Mutations at the interface between a nanobody and an FHA domain-containing protein

The target was an FHA domain-containing protein from an unclassified Variovorax, possibly a single domain of it: MKRSLLRLDEGLSRLIVFSGAHALLGRDGVCDVVVSDTSVSRQHACIEMPDDAPAAIRDLHSLNGVFVNERLVDERQALQHLDVLKIGKTRFRFFEVESYRDSDLMISSS

The starting nanobody, numbered sequentially along its chain, was: QVQLVESVGGLVQPGDSLRLSCAASGPTFSRYAMAWFRQVPGKEREFVSHINRRGVTIYADSVEGRFTISRDSAKRTVYLQMNTLAPEDTAAYYCAASYRPRSIDIRESDFESWGQGTLVTVSS

Modelled complex:
């Protein structure tokens, strides 16, 4: 399962591709997705991305909350492909696609 | 400071692929976020791709789906795989590194270390 965010409000750096089971979103430089917006808490939200289960977003007690499809997240919300996430004034579209590998030919030929 | 050396670029045809590498010297490679920028003469350097310490990658719109950034900590090297090259991709390509975590608003001024650049020419 391959997961990414497309930033909806910016034109320069728009696609963010995840490689781990968790991604931290926030204004603090320790985050995996660092958003330099004063409406975003230092450690605002965490996206959980297990290989064999639905992804989810968790609000980390942010000041301004986490929204999925314009609905405020209570603590944790399961994510579906094409969901729109909002932290502060920054918006992302969530993508979740099944991975495939053209390089399987390399493995097959050995 | 880390020293960065890009691989030799090249002259290619539209639709071709090319892989750039950037070798980093020094023991702290794993602490750096790495990026590729490019510059057409007379223009500002523009962001191409970024990879943080944990492997999260960010791409500019103009290269999404065609370019892939990756890193190999054992070889202290970052790569840029460039597929489906077009004349608009002609530029000097620069590898960059920073100790500081980067915003998704990746800017040239956020990077402390730069390679010398390597020219990629896509003929028409």
């Amino acid at each position: 399962m391959k997961r990414s965010l497309l930033r909806l409000d910016e034109g320069l750096s728009r696609l963010i591709v995840f490689s781990g089971a968790h991604a931290l979103l926030g204004r603090d430089g320790v985050c995996d997705v660092v958003v330099s917006d004063t409406s975003v808490s230092r450690q605002h939200a965490c996206i959980e991305m297990p290989d064999d289960a639905p992804a989810a977003i968790r609000d980390l007690h942010s000041l301004n909350g986490v929204f999925v499809n314009e609905r405020l997240v209570d603590e944790r919300q399961a994510l579906q492909h094409l969901d729109v996430l909002k932290i502060g004034k920054t918006r992302f579209r969530f993508f979740e696609v099944e991975s495939y590998r053209d390089s399987d030919l390399m493995i097959s030929s050995s | 400071q880390v020293q960065l050396v890009e691989s030799v670029g090249g002259l290619v045809q539209p639709g071709d692929s090319l892989r750039l590498s950037c070798a980093a010297s020094g023991p702290t490679f794993s602490r750096y976020a790495m990026a590729w920028f490019r510059q057409v003469p007379g223009k500002e350097r523009e962001f191409v791709s970024h990879i943080n310490r944990r492997g999260v990658t960010i791409y500019a719109d103009s290269v999404e789906g065609r370019f892939t950034i990756s890193r190999d900590s054992a070889k202290r090297t970052v790569y840029l795989q460039m597929n489906t090259l077009a004349p608009e991709d002609t530029a000097a390509y620069y590898c960059a590194a920073s100790y500081r975590p980067r915003s998704i608003d990746i800017r040239e001024s956020d990077f402390e270390s730069w390679g010398q650049g390597t020219l990629v020419t896509v003929s028409s």

All structures and effects on binding described here were computed, not measured, and may be mistaken.

The D105N mutation lowered predicted affinity relative to the starting design, which served as the initial reference. Asp105, in the nanobody's CDR3, had formed a salt bridge with target Arg7 while lying near the like-charged Glu10. Asparagine has a similar shape but no charge, and the mutant could not be placed confidently on the target. The attraction to Arg7 probably outweighed any repulsion from Glu10.

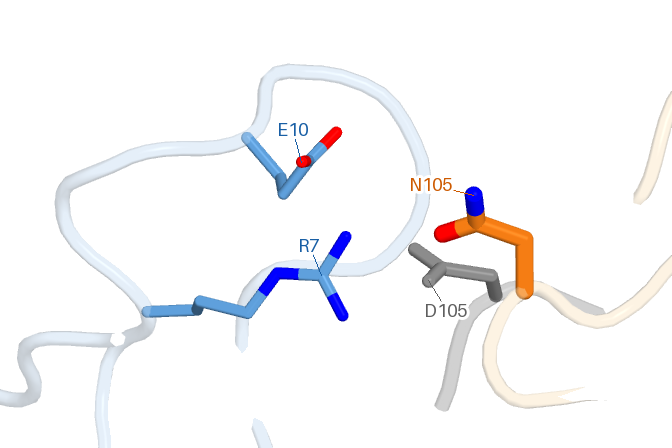
D105N overlaid on the reference pose near target Arg7 and Glu10, with the old side chain in gray, the new one in orange and target residues in blue. The close-ups each come from a single predicted structure, whose polar contacts are dashed; the text counts only contacts that most of the models share.

With T57S, in CDR2, predicted affinity rose, and this mutant became the reference. Threonine and serine made the same backbone-to-backbone hydrogen bond with Val17, in a strand of the target. Serine keeps the hydroxyl and lacks only a methyl group, and the contacts did not reveal why it was preferred.

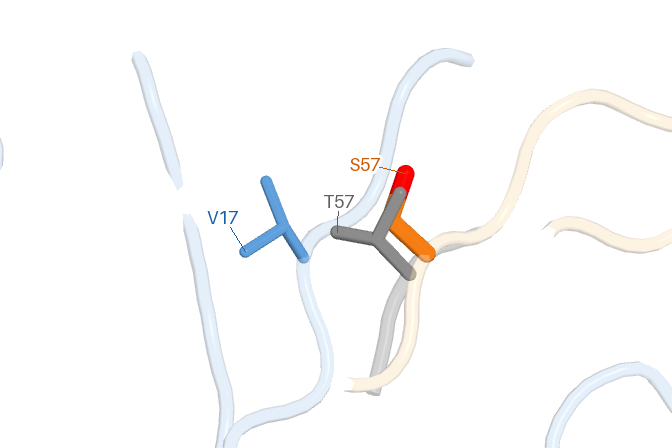
T57S beside target Val17.

R54Q/I104G caused a large fall in predicted affinity. In CDR2, Arg54 had formed a salt bridge with target Asp32 and a hydrogen bond from its backbone to Ser19. In CDR3, Ile104 had packed against target Arg7, Ile16 and Phe92, with its backbone bonded to Arg14 and Val34. No reliable pose emerged. Glycine removes a hydrophobic anchor and loosens the backbone, a plausible cause, but its effect could not be separated from the loss of the arginine's charge.

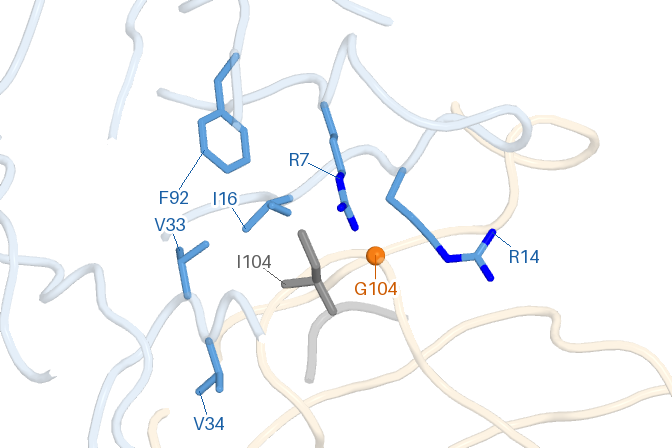
I104G overlaid on the reference pose among target Arg7, Arg14, Ile16, Val33, Val34 and Phe92.

Predicted affinity increased with T28S/R102L, and both mutations were carried forward. Position 28, in CDR1, had no consistent contact with the target as either residue, and CDR3 position 102 only grazed target Val34 before and after. The neighbouring Ser103, however, now packed against Val34. The pair may have acted indirectly on how the loop sat, although neither mutation could be credited alone.

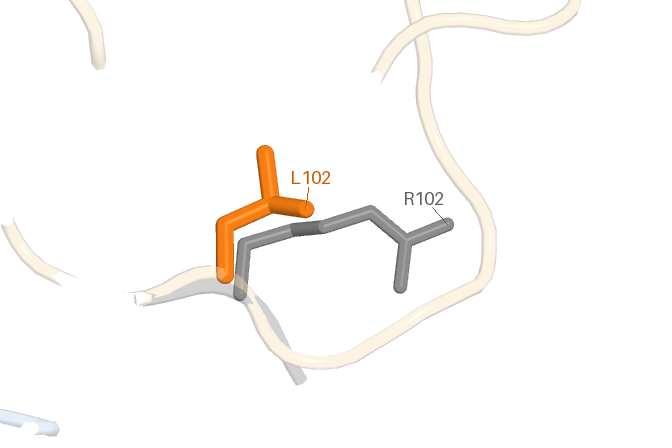
R102L, with no target residue near enough to be drawn.

S103E reduced predicted affinity. Ser103 of CDR3 had lain against target Val34 and hydrogen-bonded to Ser36; glutamate kept that bond but packed on Ser36 instead. Elsewhere, nanobody Val56 gained contact with target Phe18, while Ile104 lost its packing on Ile16 and Arg54 its bond to the Val30 backbone. The longer, charged side chain appeared to unsettle contacts well beyond its own.

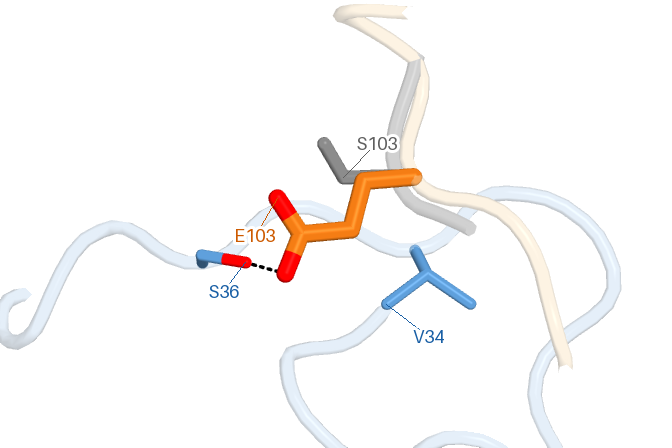
S103E with target Val34 and Ser36.

At the same position, S103V lowered predicted affinity sharply and left no trustworthy pose. Valine cannot reproduce the hydrogen bond from the serine hydroxyl to target Ser36, and its branch next to the backbone may have been hard to accommodate against Val34.

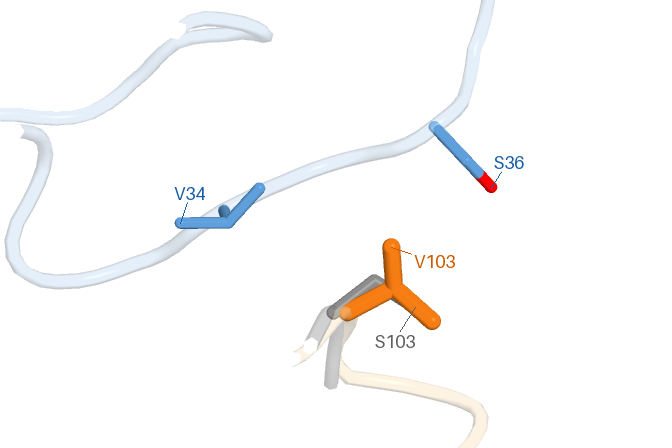
S103V with target Val34 and Ser36.

Predicted affinity also fell with S103R. Arginine retained the packing on target Val34 but not the hydrogen bond to Ser36. Nanobody Ile104 picked up a contact with target Val35, and Arg54 again lost its bond to the Val30 backbone. Since acidic, basic and nonpolar replacements had all fared worse than serine, size seemed a likelier constraint than charge.

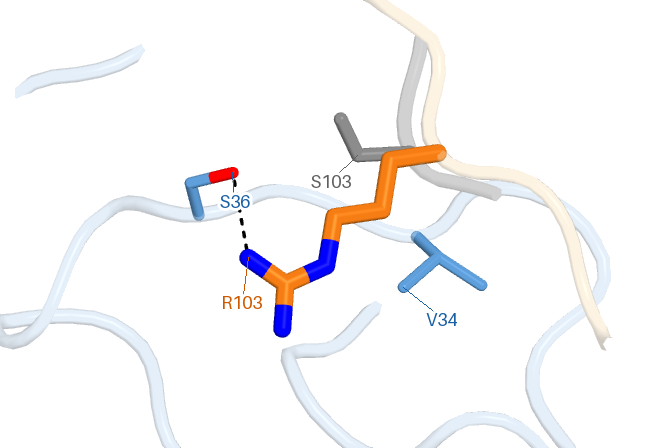
S103R with target Val34 and Ser36.

The CDR2 mutant R54S/G55P showed a rise in predicted affinity and became the new reference. Ser54 gave up the arginine's salt bridge with target Asp32 and its bonds to Ser19 and Val30, but still packed on Asp32 and hydrogen-bonded to it. Pro55 made a backbone hydrogen bond to target Ser19, which Gly55 had only brushed. The salt bridge was thus dispensable in this setting. A short donor suits a nearby carboxylate, and proline may have stiffened the turn, but the shares of the two mutations remained unknown.

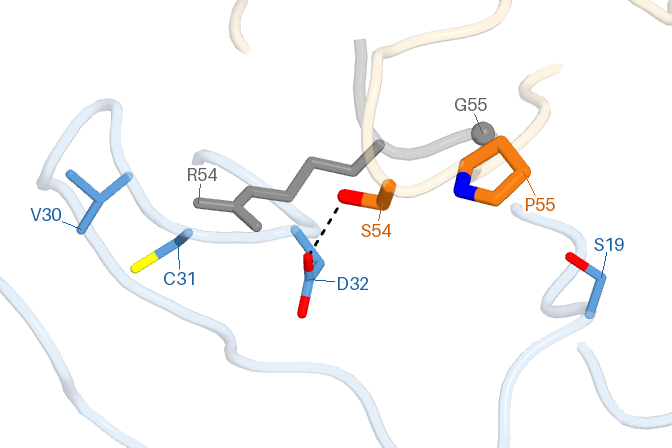
R54S/G55P with target Ser19, Val30, Cys31 and Asp32.

S57Q brought a decline in predicted affinity. The backbone hydrogen bond to target Val17 survived, so the contacts offered no explanation. Together with the earlier comparison against threonine, the result suggested that this CDR2 position preferred a very small side chain.

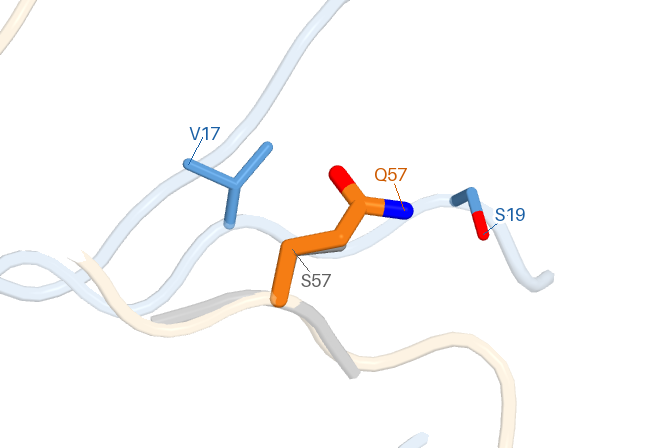
S57Q near target Val17 and Ser19.

Predicted affinity was essentially unchanged by I58L, and the reference kept its isoleucine. Both residues packed against target Arg14 and Ile16. This CDR2 site apparently accepted either branching pattern in an aliphatic side chain of that size.

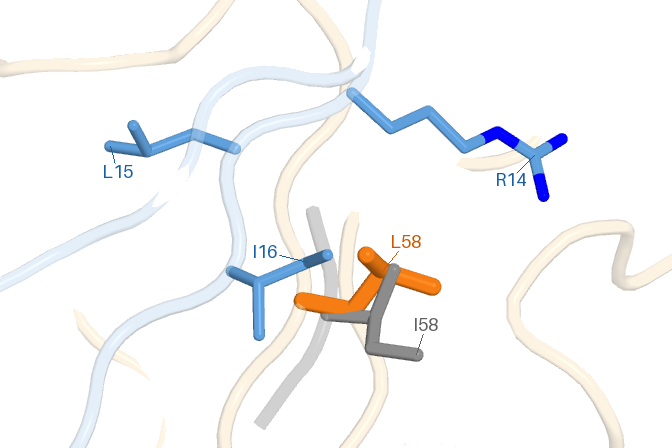
I58L against target Arg14, Leu15 and Ile16.

A steep drop in predicted affinity followed S54A/D105N. Ala54 still touched target Asp32 but had no hydroxyl with which to bond to it, and Asn105 made a neutral hydrogen bond to target Arg7 in place of the salt bridge. Both CDR2 and CDR3 therefore kept their partners while giving up favorable polar chemistry. D105N had already been unfavorable alone, and the added cost of alanine was not isolated.

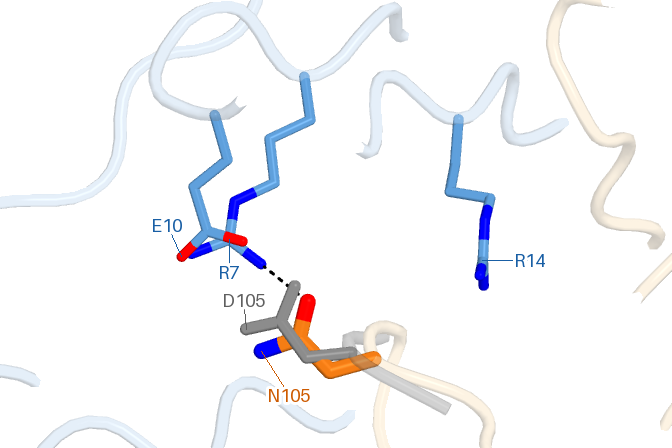
D105N with target Arg7, Glu10 and Arg14.

For S57T/S103E, predicted affinity fell markedly. The restored Thr57 kept the backbone bond to target Val17. Where Ser103 in this reference only packed on target Val34, Glu103 also packed on and hydrogen-bonded to Ser36, and nanobody Val56 gained contact with Phe18. These additions did not account for the loss, although each of the new residues had previously compared poorly with serine.

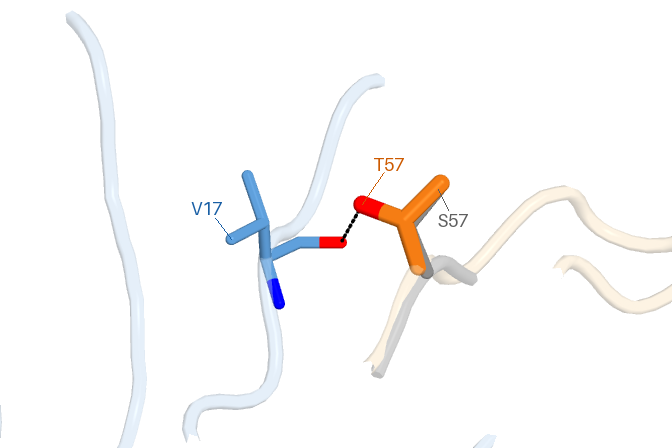
S57T beside target Val17.

S103N likewise decreased predicted affinity. Asparagine preserved the serine's packing on target Val34 and added packing and a hydrogen bond at Ser36. Even a modestly larger, neutral, polar residue was therefore disfavored, which supported the inference that space was limited and showed that reaching Ser36 was not sufficient.

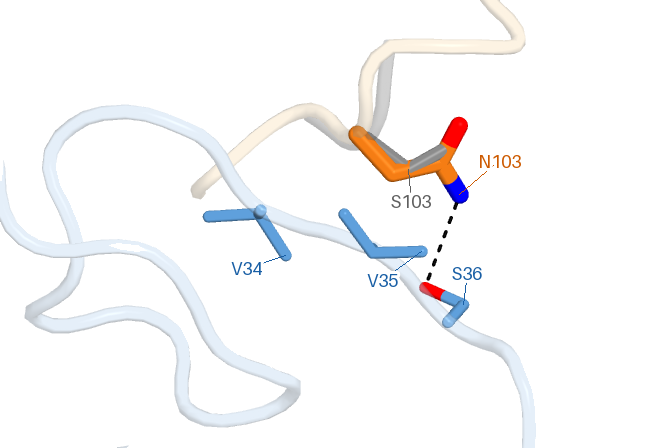
S103N with target Val34, Val35 and Ser36.

The CDR3 mutation I106M raised predicted affinity and was adopted into the reference. Ile106 had made only marginal contact with target Arg14, whereas Met106 hydrogen-bonded to it through the backbone. Nanobody Ser103 also exchanged its packing on target Val34 for a hydrogen bond to that residue's backbone. Because the new bonds did not involve the methionine side chain, its benefit may have come from being unbranched and flexible enough to let the loop settle.

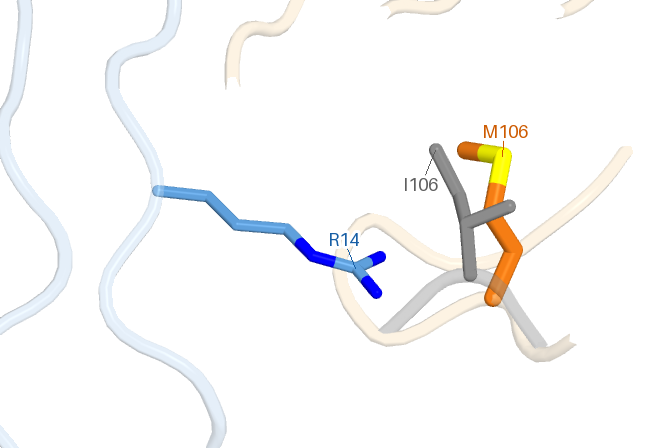
I106M beside target Arg14.

In this background, S103E produced a large decrease in predicted affinity. Ser103 had been bonded to both Ser36 and the Val34 backbone of the target. Glutamate kept the Ser36 bond but merely packed on Val34, and nanobody Ile104 gained contact with target Val35. A short hydroxyl can donate a hydrogen bond to a backbone carbonyl and a carboxylate cannot, which may explain why the penalty exceeded that of the earlier single mutant.

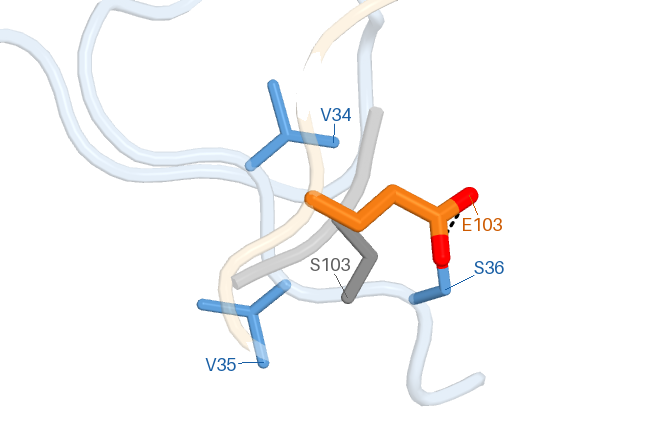
S103E with target Val34, Val35 and Ser36.

Predicted affinity dropped heavily with S57T/D105N, and the nanobody shifted on the target. Neither new residue held a stable contact, so the bond from position 57 to target Val17 and the salt bridge and packing from position 105 to Arg7 all disappeared. Framework Asp61 also left target Ser13, and Ser103 lost its bond to the Val34 backbone. Two conservative mutations, each disfavored separately, seemed together to dislodge both loops.

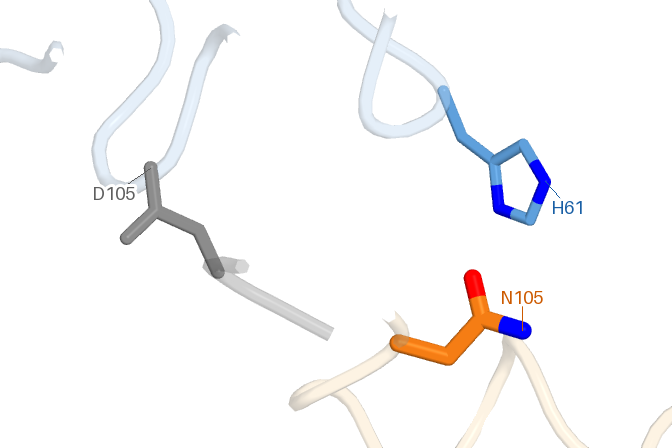
D105N near target His61, with the previous nanobody overlaid on the mutant's pose.

S54Q/L102E greatly diminished predicted affinity, and the model settled on no dependable pose. Ser54 had packed on and hydrogen-bonded to target Asp32, while Leu102 had scarcely reached Val34. Glutamine may have been too long to reproduce the serine's bond, and glutamate added negative charge near a target surface that already carried Asp32. Either could have been responsible.

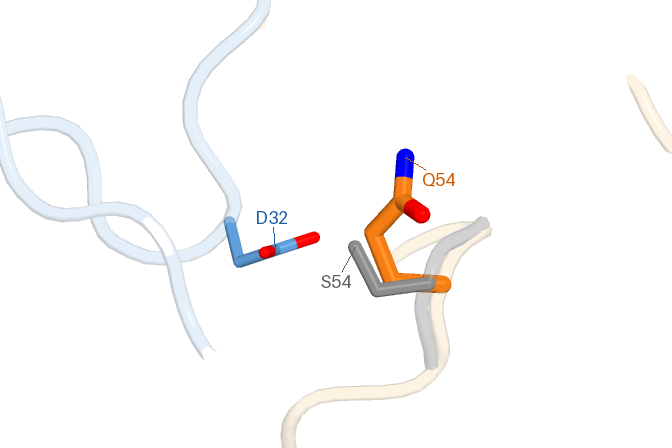
S54Q beside target Asp32.

With D105W, predicted affinity fell far below that of the reference. Asp105 had both packed against target Arg7 and paired with its charge. Tryptophan can stack on arginine, but no confident complex was obtained here. As with asparagine, the lost negative charge was a likely cause, perhaps compounded by the bulk of the ring.

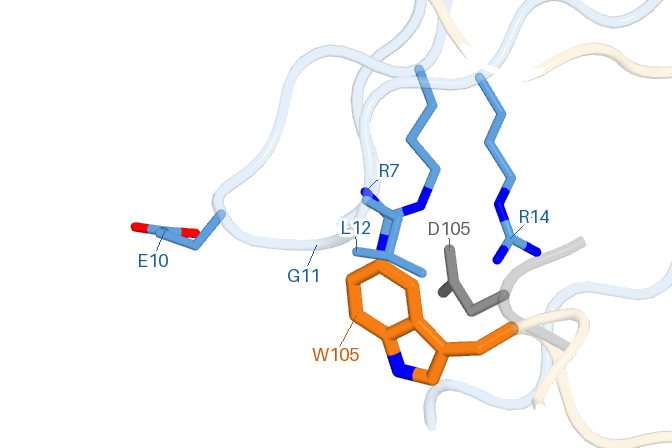
D105W overlaid on the reference pose near target Arg7, Glu10, Gly11, Leu12 and Arg14.

Y59P led to a severe fall in predicted affinity, again without a reliable pose. Tyr59 of CDR2 had bonded backbone to backbone with target Leu15 and packed on Val17. Proline lacks an amide hydrogen and fits poorly in an extended strand, so it probably broke this pairing as well as removing the aromatic packing. It had been accepted at position 55, which lay by a target loop, but here it faced a strand.

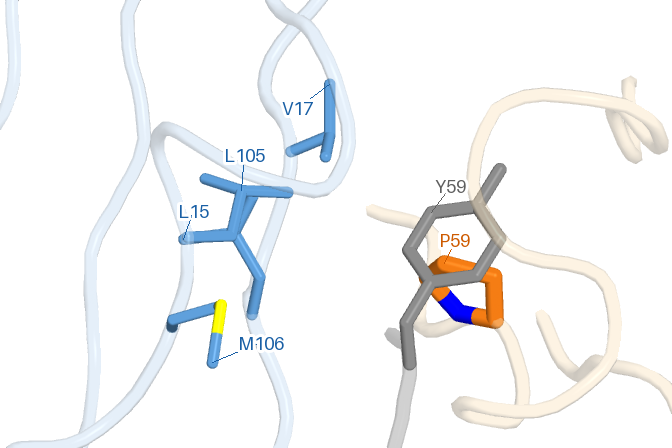
Y59P overlaid on the reference pose near the target's Leu15, Val17, Leu105 and Met106.

The best design overall combined T28S/R54S/G55P/T57S/R102L/I106M. Its predicted affinity was far above that of the starting nanobody, and its interface was modelled with confidence.

Its sequence was: QVQLVESVGGLVQPGDSLRLSCAASGPSFSRYAMAWFRQVPGKEREFVSHINRSPVSIYADSVEGRFTISRDSAKRTVYLQMNTLAPEDTAAYYCAASYRPLSIDMRESDFESWGQGTLVTVSS

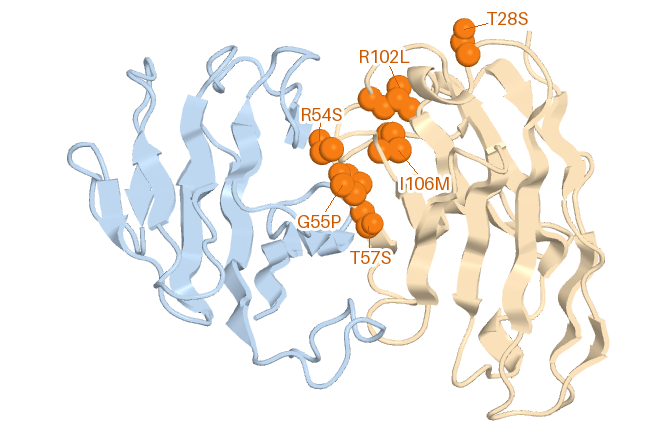
The final complex, with the target in pale blue, the nanobody in pale orange and the side chains that differ from the start as orange spheres.

Taken together, the predictions favored a binder that paired its backbone with the target's strands, through Ser57 and Tyr59 to target Val17 and Leu15, and through Ile104 to target Val34. Hydrophobic side chains accompanied this pairing: Val56 on target Phe18, isoleucine or leucine at position 58 on Arg14 and Ile16, Tyr59 on Val17, and Ile104 against Arg7, Ile16 and Phe92. Framework residues Phe47, Asp61 and Glu64 extended the interface over target Arg14, Ser13 and Leu15, although they were never varied.

Around this core, the predictions favored aspartate at position 105 for target Arg7, serine at 103 for Val34 and Ser36, serine at 57, and a flexible methionine at 106 beside Arg14. Ser54 with Pro55 suited target Asp32 and Ser19, and Ser28 with Leu102 also helped, in each case only shown as a pair. The changes to avoid were removing the charge at 105, enlarging 57 or 103, placing proline at 59 and, less certainly, stripping the side chain from 104. On this target, extra contacts from a larger side chain did not by themselves raise predicted affinity.